Biochemist: A tyrosine sits on a helix, one turn from a phenylalanine, in a site otherwise rich in lysine and arginine. The target is the protein component of ribonuclease P from Syntrophothermus, and the binder is a nanobody, numbered sequentially along its chain.

Target: MLKSDQRLRKRKDFEKVYSKGKKVFGRYLILYVGENAAGKNRYGIVASKKVGKAVIRNKSRRRVREVARTLDSKLRQGYDVIVIVKPLCREADFASVKSDYERLLKRSKLLK

Starting nanobody: EVQLVESGGGLVQAGGSLRLSCVASGISADTEFIAWYRQPPGNERDWVATIIEIFIFYADSVKGRFTVSRDNAKNTLYLQMNSLEPEDTATYYCWDEEEAIWGQGTLVTVSS

The two are predicted to dock like this:
């Protein structure tokens, strides 16, 4: 689980990342990445209604949060990262989602 | 399977207004994750505005003049463009972030 201070929560913080951040597109995920003033990375996980009903969306978000947790130590710090879960992600295994995320992190220049 | 169709473009005098529509159609189509882009003649596509769920964001060049709204019942996103300037002349496209598809575009010409 990501720690409480690693979760992006405020509407204002989401708005900043969406409007000013860089975006990269993957098979399972979309990333928006923007700098913050917190000195650490914070993560917001978003699943559209196309992913499924609430139970399915929550399961998909939890899996993506776990992927993000496992890779946080490999990243440059000081960024807000919004991860949008695409419908195809619902049926992907953990390793495929992790590989897609790593590819997106490299393209967004967050990997150390 | 998902299609986006823009409409509402045309010729307008500087200072005038137009409202563009982006209609999403097809199985599972919606307007939850849509962006407006524009392509001035001879240039690259520039970001104009994005709606992601409840969040709506604008490029600095259009803030205060352009407004995005949504009619979910019609699967339609609107771009209300006020106080138009010759520099707003472009083909306007909607882009579905999730499906990675473009609409065909609608031409807006602003005369001085």
């Amino acid at each position: 689980m990501l720690k409480s201070d690693q979760r992006l929560r405020k509407r204002k913080d989401f708005e900043k990342v969406y409007s000013k951040g860089k975006k990269v597109f993957g098979r399972y995920l979309i990333l928006y990445v923007g700098e913050n003033a917190a000195g650490k990375n914070r993560y917001g996980i978003v699943a559209s209604k196309k992913v499924g009903k609430a139970v399915i969306r929550n399961k998909s978000r939890r899996r993506v949060r776990e992927v993000a947790r496992t890779l946080d130590s490999k990243l440059r710090q000081g960024y807000d990262v919004i991860v949008i879960v695409k419908p195809l992600c619902r049926e992907a295994d953990f390793a495929s989602v992790k590989s897609d995320y790593e590819r997106l992190l490299k393209r967004s220049k967050l990997l150390k | 399977e998902v299609q986006l169709v823009e409409s509402g473009g045309g010729l307008v005098q500087a200072g005038g207004s137009l409202r563009l529509s982006c209609v999403a159609s097809g199985i599972s189509a919606d307007t939850e994750f849509i962006a407006w882009y524009r392509q001035p003649p001879g240039n690259e596509r520039d970001w104009v505005a994005t709606i992601i769920e409840i969040f709506i964001f604008y490029a600095d060049s259009v803030k205060g003049r352009f407004t995005v709204s949504r009619d979910n019942a019609k699967n339609t996103l609107y771009l209300q463009m006020n106080s138009l300037e010759p520099e707003d002349t472009a083909t306007y496209y909607c882009w579905d972030e999730e499906e990675a598809i473009w609409g065909q575009g609608t031409l807006v010409t602003v005369s001085s």

Structural biologist: None of these nanobodies has been made or assayed, so every structure and outcome is a prediction. Each variant is compared with the template, the best design so far.

Biochemist: What comes of giving the nanobody aspartate in place of Ser28 in CDR1 and serine in place of Glu99 in CDR3?

Structural biologist: The starting design has no reliable pose, so neither original residue has a known partner. The variant ranks lower. It lacks a reliable pose too, leaving no contacts to explain the drop.

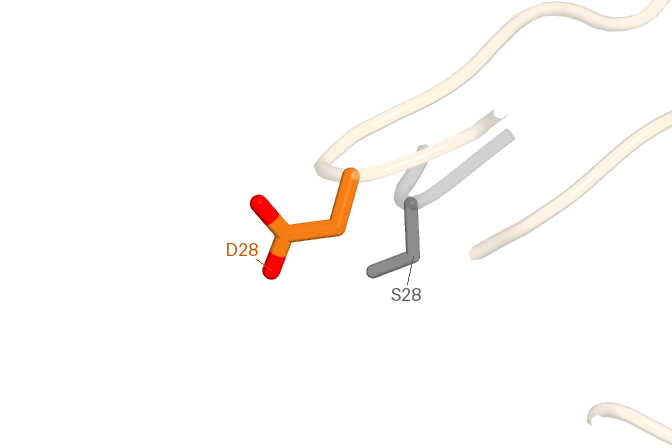
Aspartate in place of Ser28, with no target residue near enough to draw; close-ups show old side chains in gray, new ones in orange and target residues in blue. Only one of the repeated predictions is pictured each time, with dashes for its possible hydrogen bonds; the discussion ignores those that don't recur across predictions.

Biochemist: And glycine in place of Ser28, with methionine in place of Phe55 in CDR2?

Structural biologist: That also ranks below the start. Glycine loosens the backbone and methionine exchanges a ring for a flexible chain, but with the complex still uncertain, neither can be blamed.

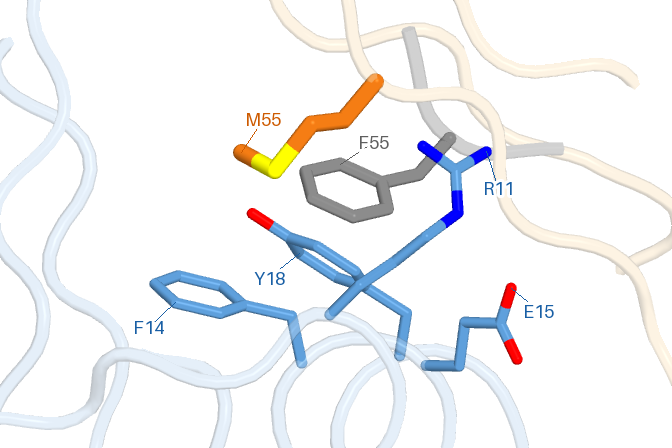
Methionine in place of Phe55, with target Arg11, Phe14, Glu15 and Tyr18.

Biochemist: Suppose there is methionine in place of Phe33 in CDR1 and valine in place of Phe55.

Structural biologist: The ranking falls. Both aromatic rings give way to nonaromatic side chains, and no convincing docking emerges.

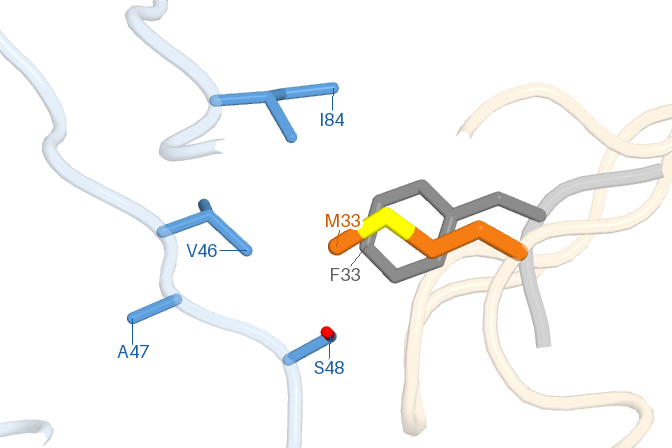
Methionine in place of Phe33, with target Val46, Ala47, Ser48 and Ile84.

Biochemist: What about glycine in place of Phe33 and aspartate in place of Glu99?

Structural biologist: Lower again. One side chain disappears and the other shortens, but the nanobody's placement remains too doubtful to interpret.

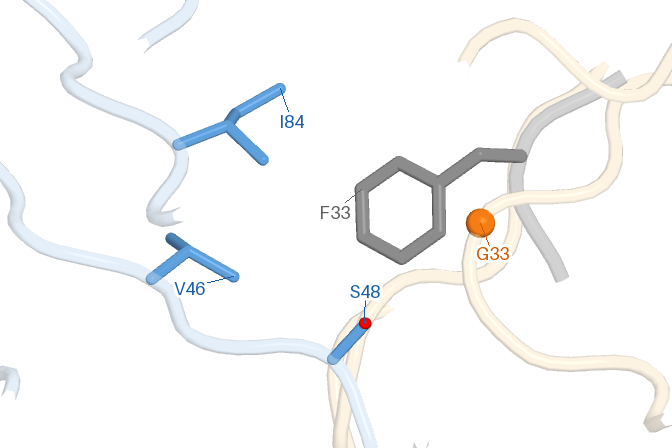
Glycine in place of Phe33, with target Val46, Ser48 and Ile84.

Biochemist: Take tyrosine in place of Phe57 in CDR2, and glycine in place of Asp96 in CDR3.

Structural biologist: This pair ranks lower as well and yields no dependable pose, so the starting design stays the template.

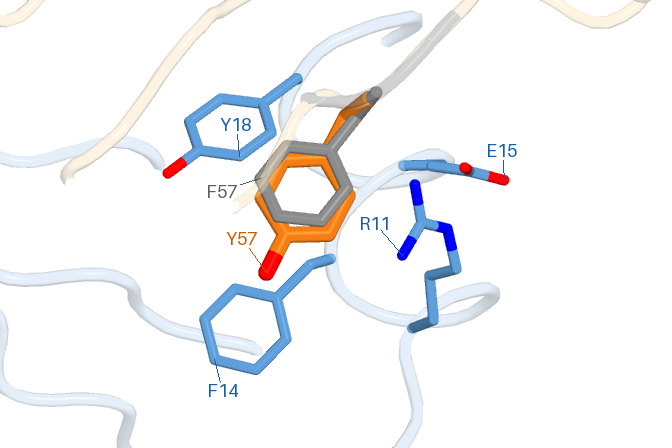
Tyrosine in place of Phe57, with the old binder laid onto the new pose beside target Arg11, Phe14, Glu15 and Tyr18.

Biochemist: How about isoleucine in place of Phe33 and leucine in place of Phe57?

Structural biologist: It ranks far higher and becomes the template. There is now a confident pose: Ile33 rests against Ile84 on a target strand, while Leu57 lies against Phe14, Glu15 and Tyr18 on a target helix. Compact, branched hydrocarbons may fit these surfaces where the rings do not, though the credit belongs to the pair.

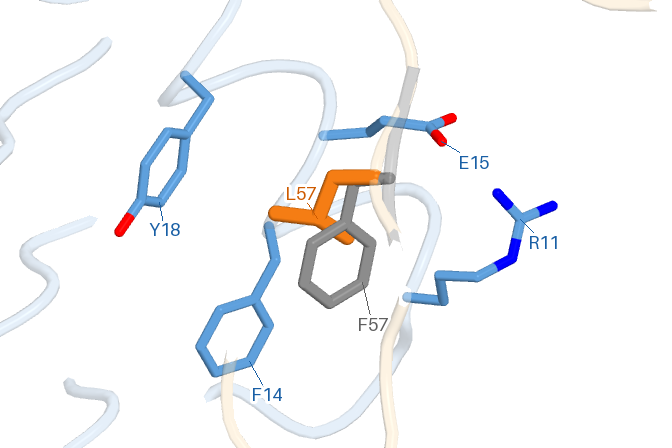
Leucine in place of Phe57, with the old binder laid onto the new pose beside target Arg11, Phe14, Glu15 and Tyr18.

Biochemist: Within CDR2, what about isoleucine in place of Glu53 and proline in place of Phe55?

Structural biologist: Glu53 touches target Val46, and Phe55 covers target Lys10, Arg11 and Phe14. The variant ranks far lower, and the pose is no longer trustworthy. Proline removes a broad ring and restricts the backbone, a plausible cause, although the isoleucine may contribute.

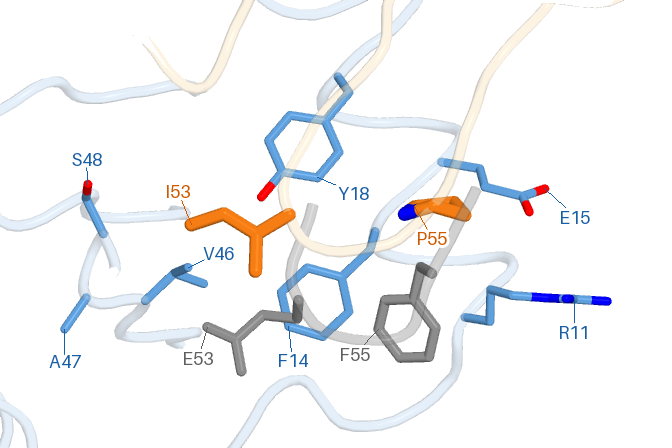
Proline in place of Phe55 and isoleucine in place of Glu53, with target residues including Arg11, Phe14 and Val46.

Biochemist: Consider leucine in place of Thr31 in CDR1 and arginine in place of Ile56 in CDR2.

Structural biologist: Thr31 hydrogen-bonds to target Lys50, while Ile56 only grazes target Arg11 and Glu15. This variant ranks higher, and both mutations carry forward. Leu31 has no steady partner and Arg56 still only grazes, so the benefit seems indirect. Target Lys50 gains a salt bridge with the nanobody's Asp96, packing from Glu32, and a backbone hydrogen bond from Asp30 instead of Ile27. Glu32 loses its hydrogen bond to the backbone of target Lys49, but the nanobody's Lys63 escapes the like charge of target Arg11. Better charge pairing may explain the gain.

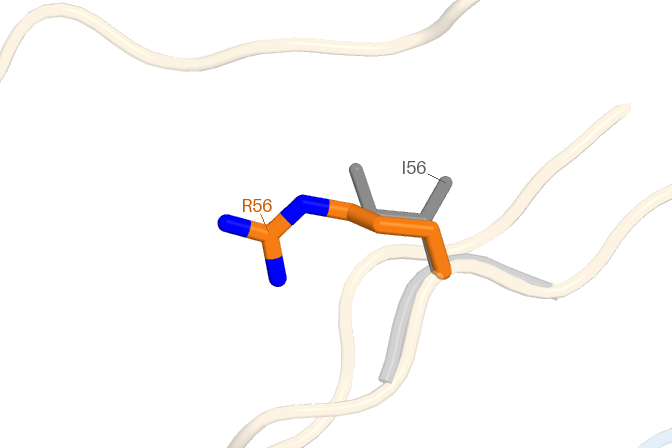
Arginine in place of Ile56, with no target residue close enough to draw.

Biochemist: What happens with aspartate in place of Glu32 in CDR1 and methionine in place of Phe55?

Structural biologist: Glu32 lies along target Ser48, Lys49 and Lys50, and Phe55 spans target Lys10, Arg11 and Phe14. The result is a lower rank. Asp32 hydrogen-bonds to the backbone of Lys49 but no longer packs against Lys50, and Met55 keeps only Phe14. Reduced coverage apparently outweighs the gains, which include a salt bridge from the nanobody's Glu98 to Lys50.

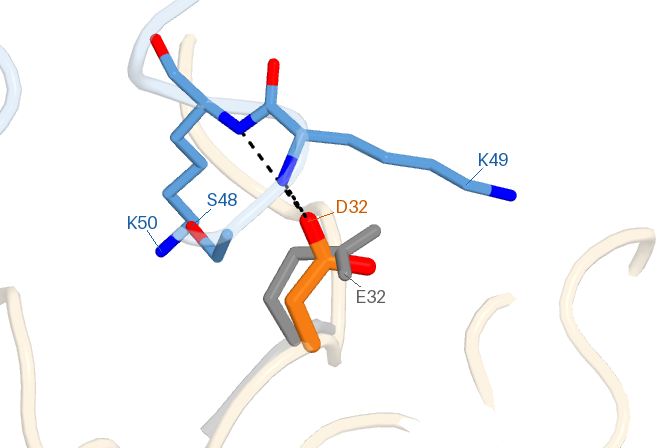
Aspartate in place of Glu32, with target Ser48, Lys49 and Lys50.

Biochemist: And proline in place of Thr50 in CDR2, with lysine in place of Arg56?

Structural biologist: Thr50 leans on target Tyr18, whereas Arg56 just brushes target Arg11 and Glu15. The ranking drops steeply, and the pose becomes uncertain. Since lysine preserves the charge, I suspect the proline, which could distort the strand leading into the loop, but this pair cannot settle that.

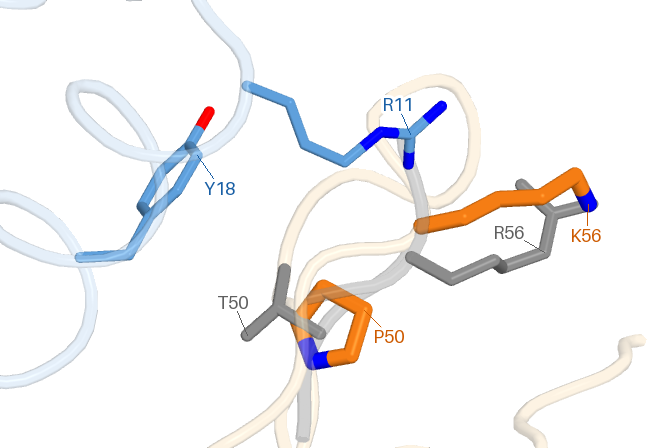
Proline in place of Thr50 and lysine in place of Arg56, with target Arg11 and Tyr18.

Biochemist: What of valine in place of Ile33 and leucine in place of Phe55?

Structural biologist: Ile33 meets target Ile84, and Phe55 has its patch around target Arg11. Together the mutations rank far lower. Val33 only skims target Tyr18, Val46, Ser48 and Ile84, Leu55 retains Phe14 alone, and the nanobody's Ile52 also loses Ile84. Both replacements remain hydrophobic, so size and shape probably matter here.

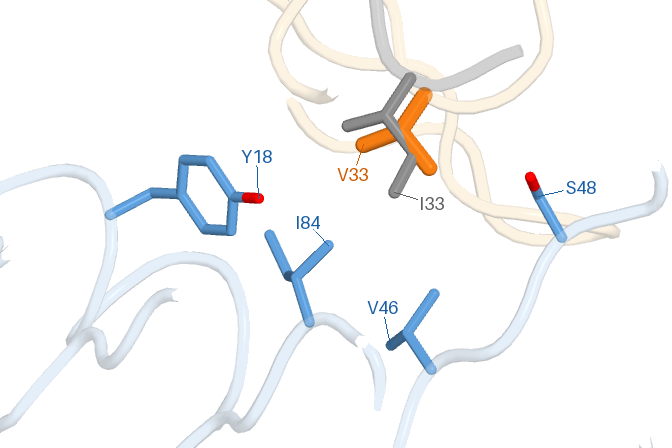
Valine in place of Ile33, with target Tyr18, Val46, Ser48 and Ile84.

Biochemist: Then leucine in place of Ile33, alongside lysine in place of Glu53?

Structural biologist: The existing partners are target Ile84 and Val46, respectively. This one falls far below the template. Leu33 shifts to Val46 and Lys53 to target Phe14, while the nanobody's Asp30 and Glu32 lose their hydrogen bond and packing with target Lys50. Leucine's different branching may unseat the loop, and an extra positive charge may suit this basic site poorly.

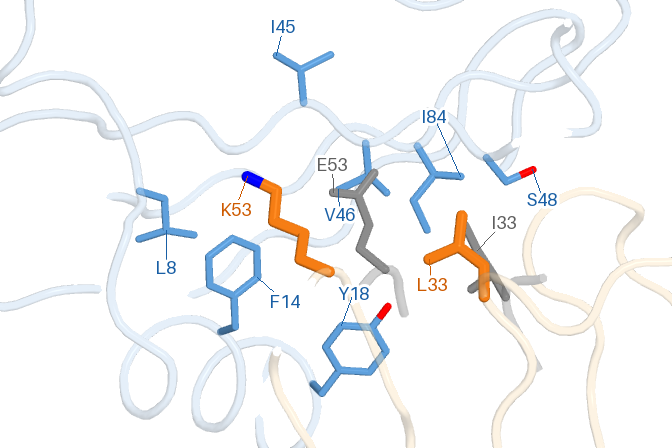
Leucine in place of Ile33 and lysine in place of Glu53, with target residues including Phe14, Val46 and Ile84.

Biochemist: Suppose leucine in place of Ile33 comes with leucine in place of Glu97 in CDR3.

Structural biologist: Both original residues touch target Ile84, and Glu97 also lies against target Tyr32 and hydrogen-bonds to it. The variant ranks much lower. Leu33 again misses Ile84, this time meeting target Ser48. Leu97 contacts target Tyr18, Tyr32 and Ile84 but cannot make the hydrogen bond, and framework Tyr37 loses its own to target Lys23. Added hydrophobic contact seems a poor exchange for those interactions.

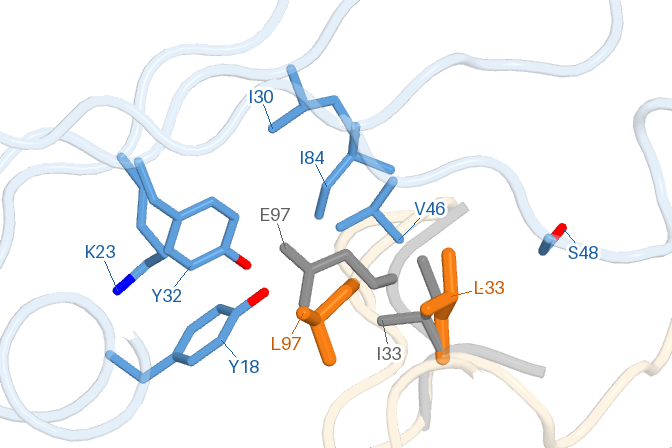
Leucine in place of both Glu97 and Ile33, with target residues including Tyr18, Tyr32, Ser48 and Ile84.

Biochemist: How does isoleucine in place of Glu97 fare with methionine in place of Phe55?

Structural biologist: Glu97 has target Tyr32 and Ile84, and Phe55 has target Lys10, Arg11 and Phe14. Far lower is the prediction. Ile97 touches Tyr32 without hydrogen-bonding, Met55 again holds only Phe14, and the bond between the nanobody's Tyr37 and target Lys23 goes once more. That recurrence suggests Glu97 helps organize a polar patch, though it never changes alone.

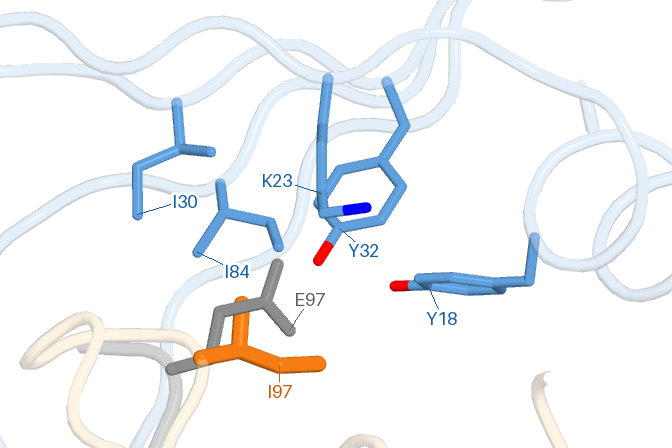
Isoleucine in place of Glu97, with target Tyr18, Lys23, Ile30, Tyr32 and Ile84.

Biochemist: What about proline in place of Glu53 and glutamate in place of Ala100 in CDR3?

Structural biologist: Glu53 rests on target Val46, and Ala100 hardly reaches target Phe25. The variant ranks higher and takes over as the template. Pro53 contacts both Val46 and target Ser48, while Glu100 lies against Phe25 and forms a salt bridge with target Lys86. On the target helix, framework Trp47 gains Glu15, Arg56 gains a backbone hydrogen bond to Arg11, and Ile52 picks up Phe14 while leaving target Tyr18 and Ile84. Proline may steady CDR2 while glutamate supplies reach and a complementary charge, but their shares are unknown.

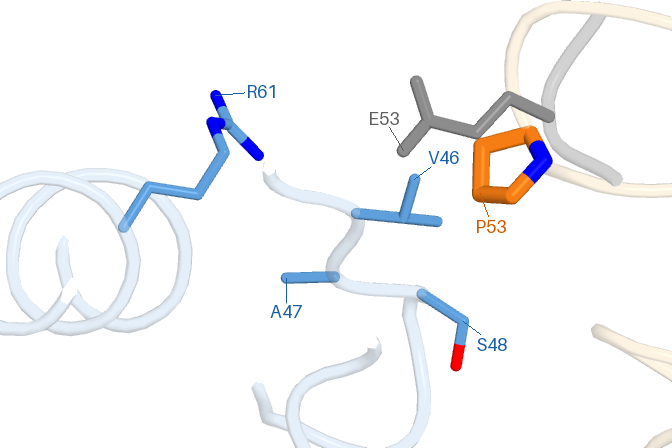
Proline in place of Glu53, with target Val46, Ala47, Ser48 and Arg61.

Biochemist: In CDR1, what follows from glycine in place of Ser28 and asparagine in place of Asp30?

Structural biologist: Ser28 is only just in touch with target Lys50, and Asp30 makes a backbone hydrogen bond to it. The rank is about the same, and the template stays. Both contacts persist, as one might expect when the bond uses the main chain and needs no side-chain charge.

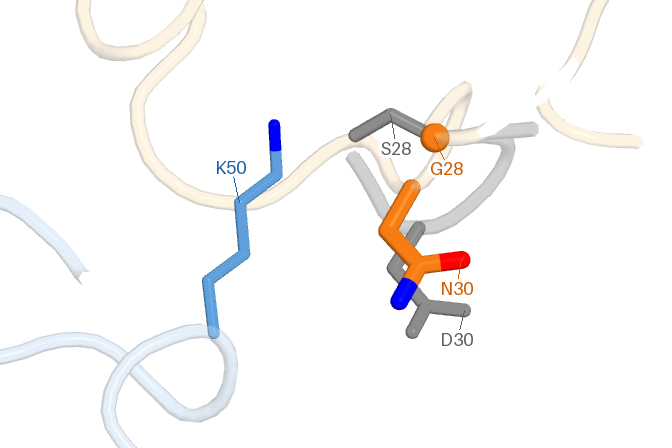
Asparagine in place of Asp30 and glycine in place of Ser28, with target Lys50.

Biochemist: And threonine in place of Ser28, with leucine in place of Ile54 in CDR2?

Structural biologist: The originals make glancing contact with target Lys50 and Phe14, respectively. The ranking hardly moves, so neither mutation is kept. Neither new residue has a steady partner, which suggests those light contacts contribute little.

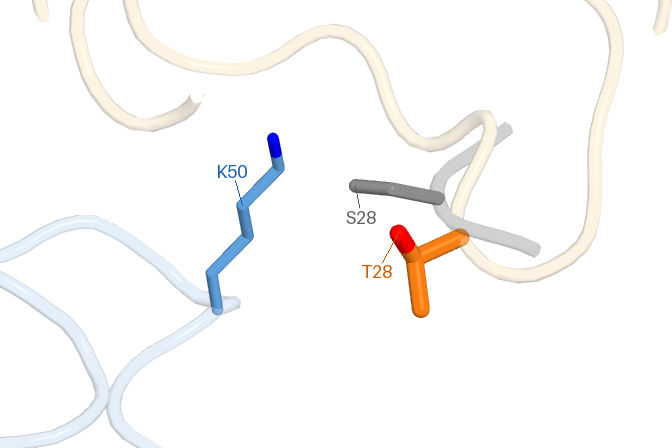
Threonine in place of Ser28, with target Lys50.

Biochemist: What does tryptophan in place of both Thr50 and Glu97 do?

Structural biologist: Thr50 sits against target Tyr18, and Glu97 both packs and hydrogen-bonds with target Tyr32. The variant ranks far lower, with no credible pose. The bulky rings may crowd the interface, and the carboxylate that pairs with Tyr32 is gone.

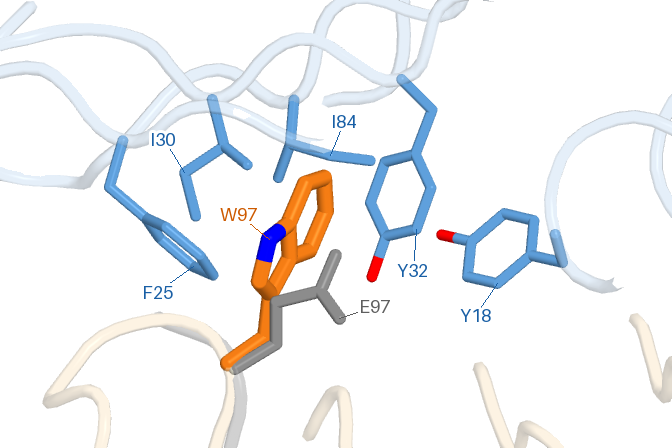
Tryptophan in place of Glu97, with the variant laid onto the earlier design's pose beside target Tyr18, Phe25, Ile30, Tyr32 and Ile84.

Biochemist: Take phenylalanine in place of Ser28 and threonine in place of Ile52 in CDR2.

Structural biologist: Ser28 brushes target Lys50, while Ile52 nestles against target Phe14 and Val46. The rank falls sharply. Phe28 still only brushes Lys50, but Thr52 gives up both hydrophobic partners for a faint contact with target Tyr18, and the nanobody's Glu98 leaves target Pro87. The smaller, polar threonine is the likelier cause, though it is not isolated.

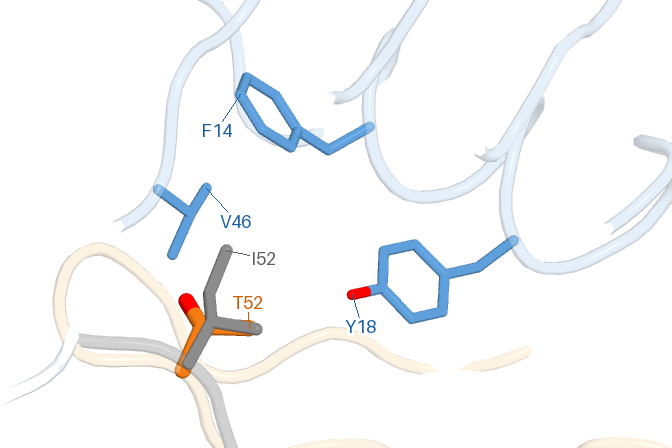
Threonine in place of Ile52, with target Phe14, Tyr18 and Val46.

Biochemist: Which design stands highest overall?

Structural biologist: The template carrying Leu31, Ile33, Pro53, Arg56, Leu57 and Glu100. It ranks far higher than the start and has a confident predicted interface.

Its sequence is: EVQLVESGGGLVQAGGSLRLSCVASGISADLEIIAWYRQPPGNERDWVATIIPIFRLYADSVKGRFTVSRDNAKNTLYLQMNSLEPEDTATYYCWDEEEEIWGQGTLVTVSS

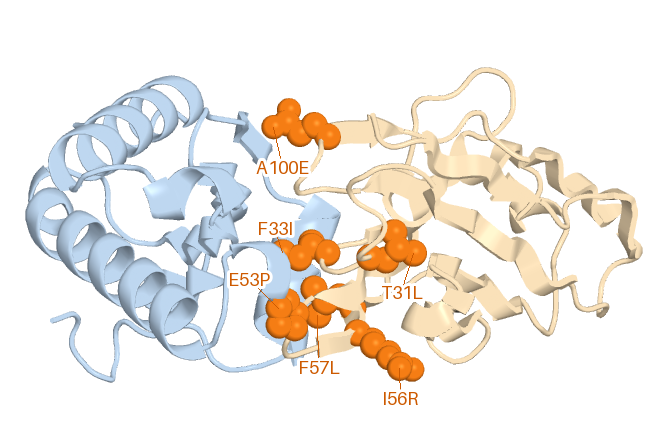
The whole final complex, with the target pale blue, the binder pale orange and side chains that differ from the start as orange spheres.

Biochemist: So what does this target want from a binder?

Structural biologist: The predictions favor a closely fitted hydrophobic center. Against the target helix, that means leucine at nanobody position 57 for Phe14, Glu15 and Tyr18, a small threonine at 50 for Tyr18, and an aromatic ring at 55 reaching Lys10, Arg11 and Phe14, supported by framework Trp47. Toward the target strands, it means isoleucine at 33 for Ile84, isoleucine at 52 bridging Phe14 and Val46, and proline at 53 for Val46 and Ser48.

Around that center, they favor acidic side chains. The nanobody's Asp96 and Glu99 pair with target Lys50, which Glu32 and Glu98 also lie against. Glu100 pairs with target Lys86, and Glu97 hydrogen-bonds to target Tyr32. In the framework, Tyr37 bonds to target Lys23 and Lys63 pairs with target Glu15. Nanobody positions 28, 30 and 54 appear to tolerate modest changes.

The predictions argue against losing the ring at 55, changing the size or branching at 33, putting a small polar residue at 52, proline or tryptophan at 50, or a hydrophobic residue at 97. Because every variant carries paired mutations, each of these preferences remains an inference.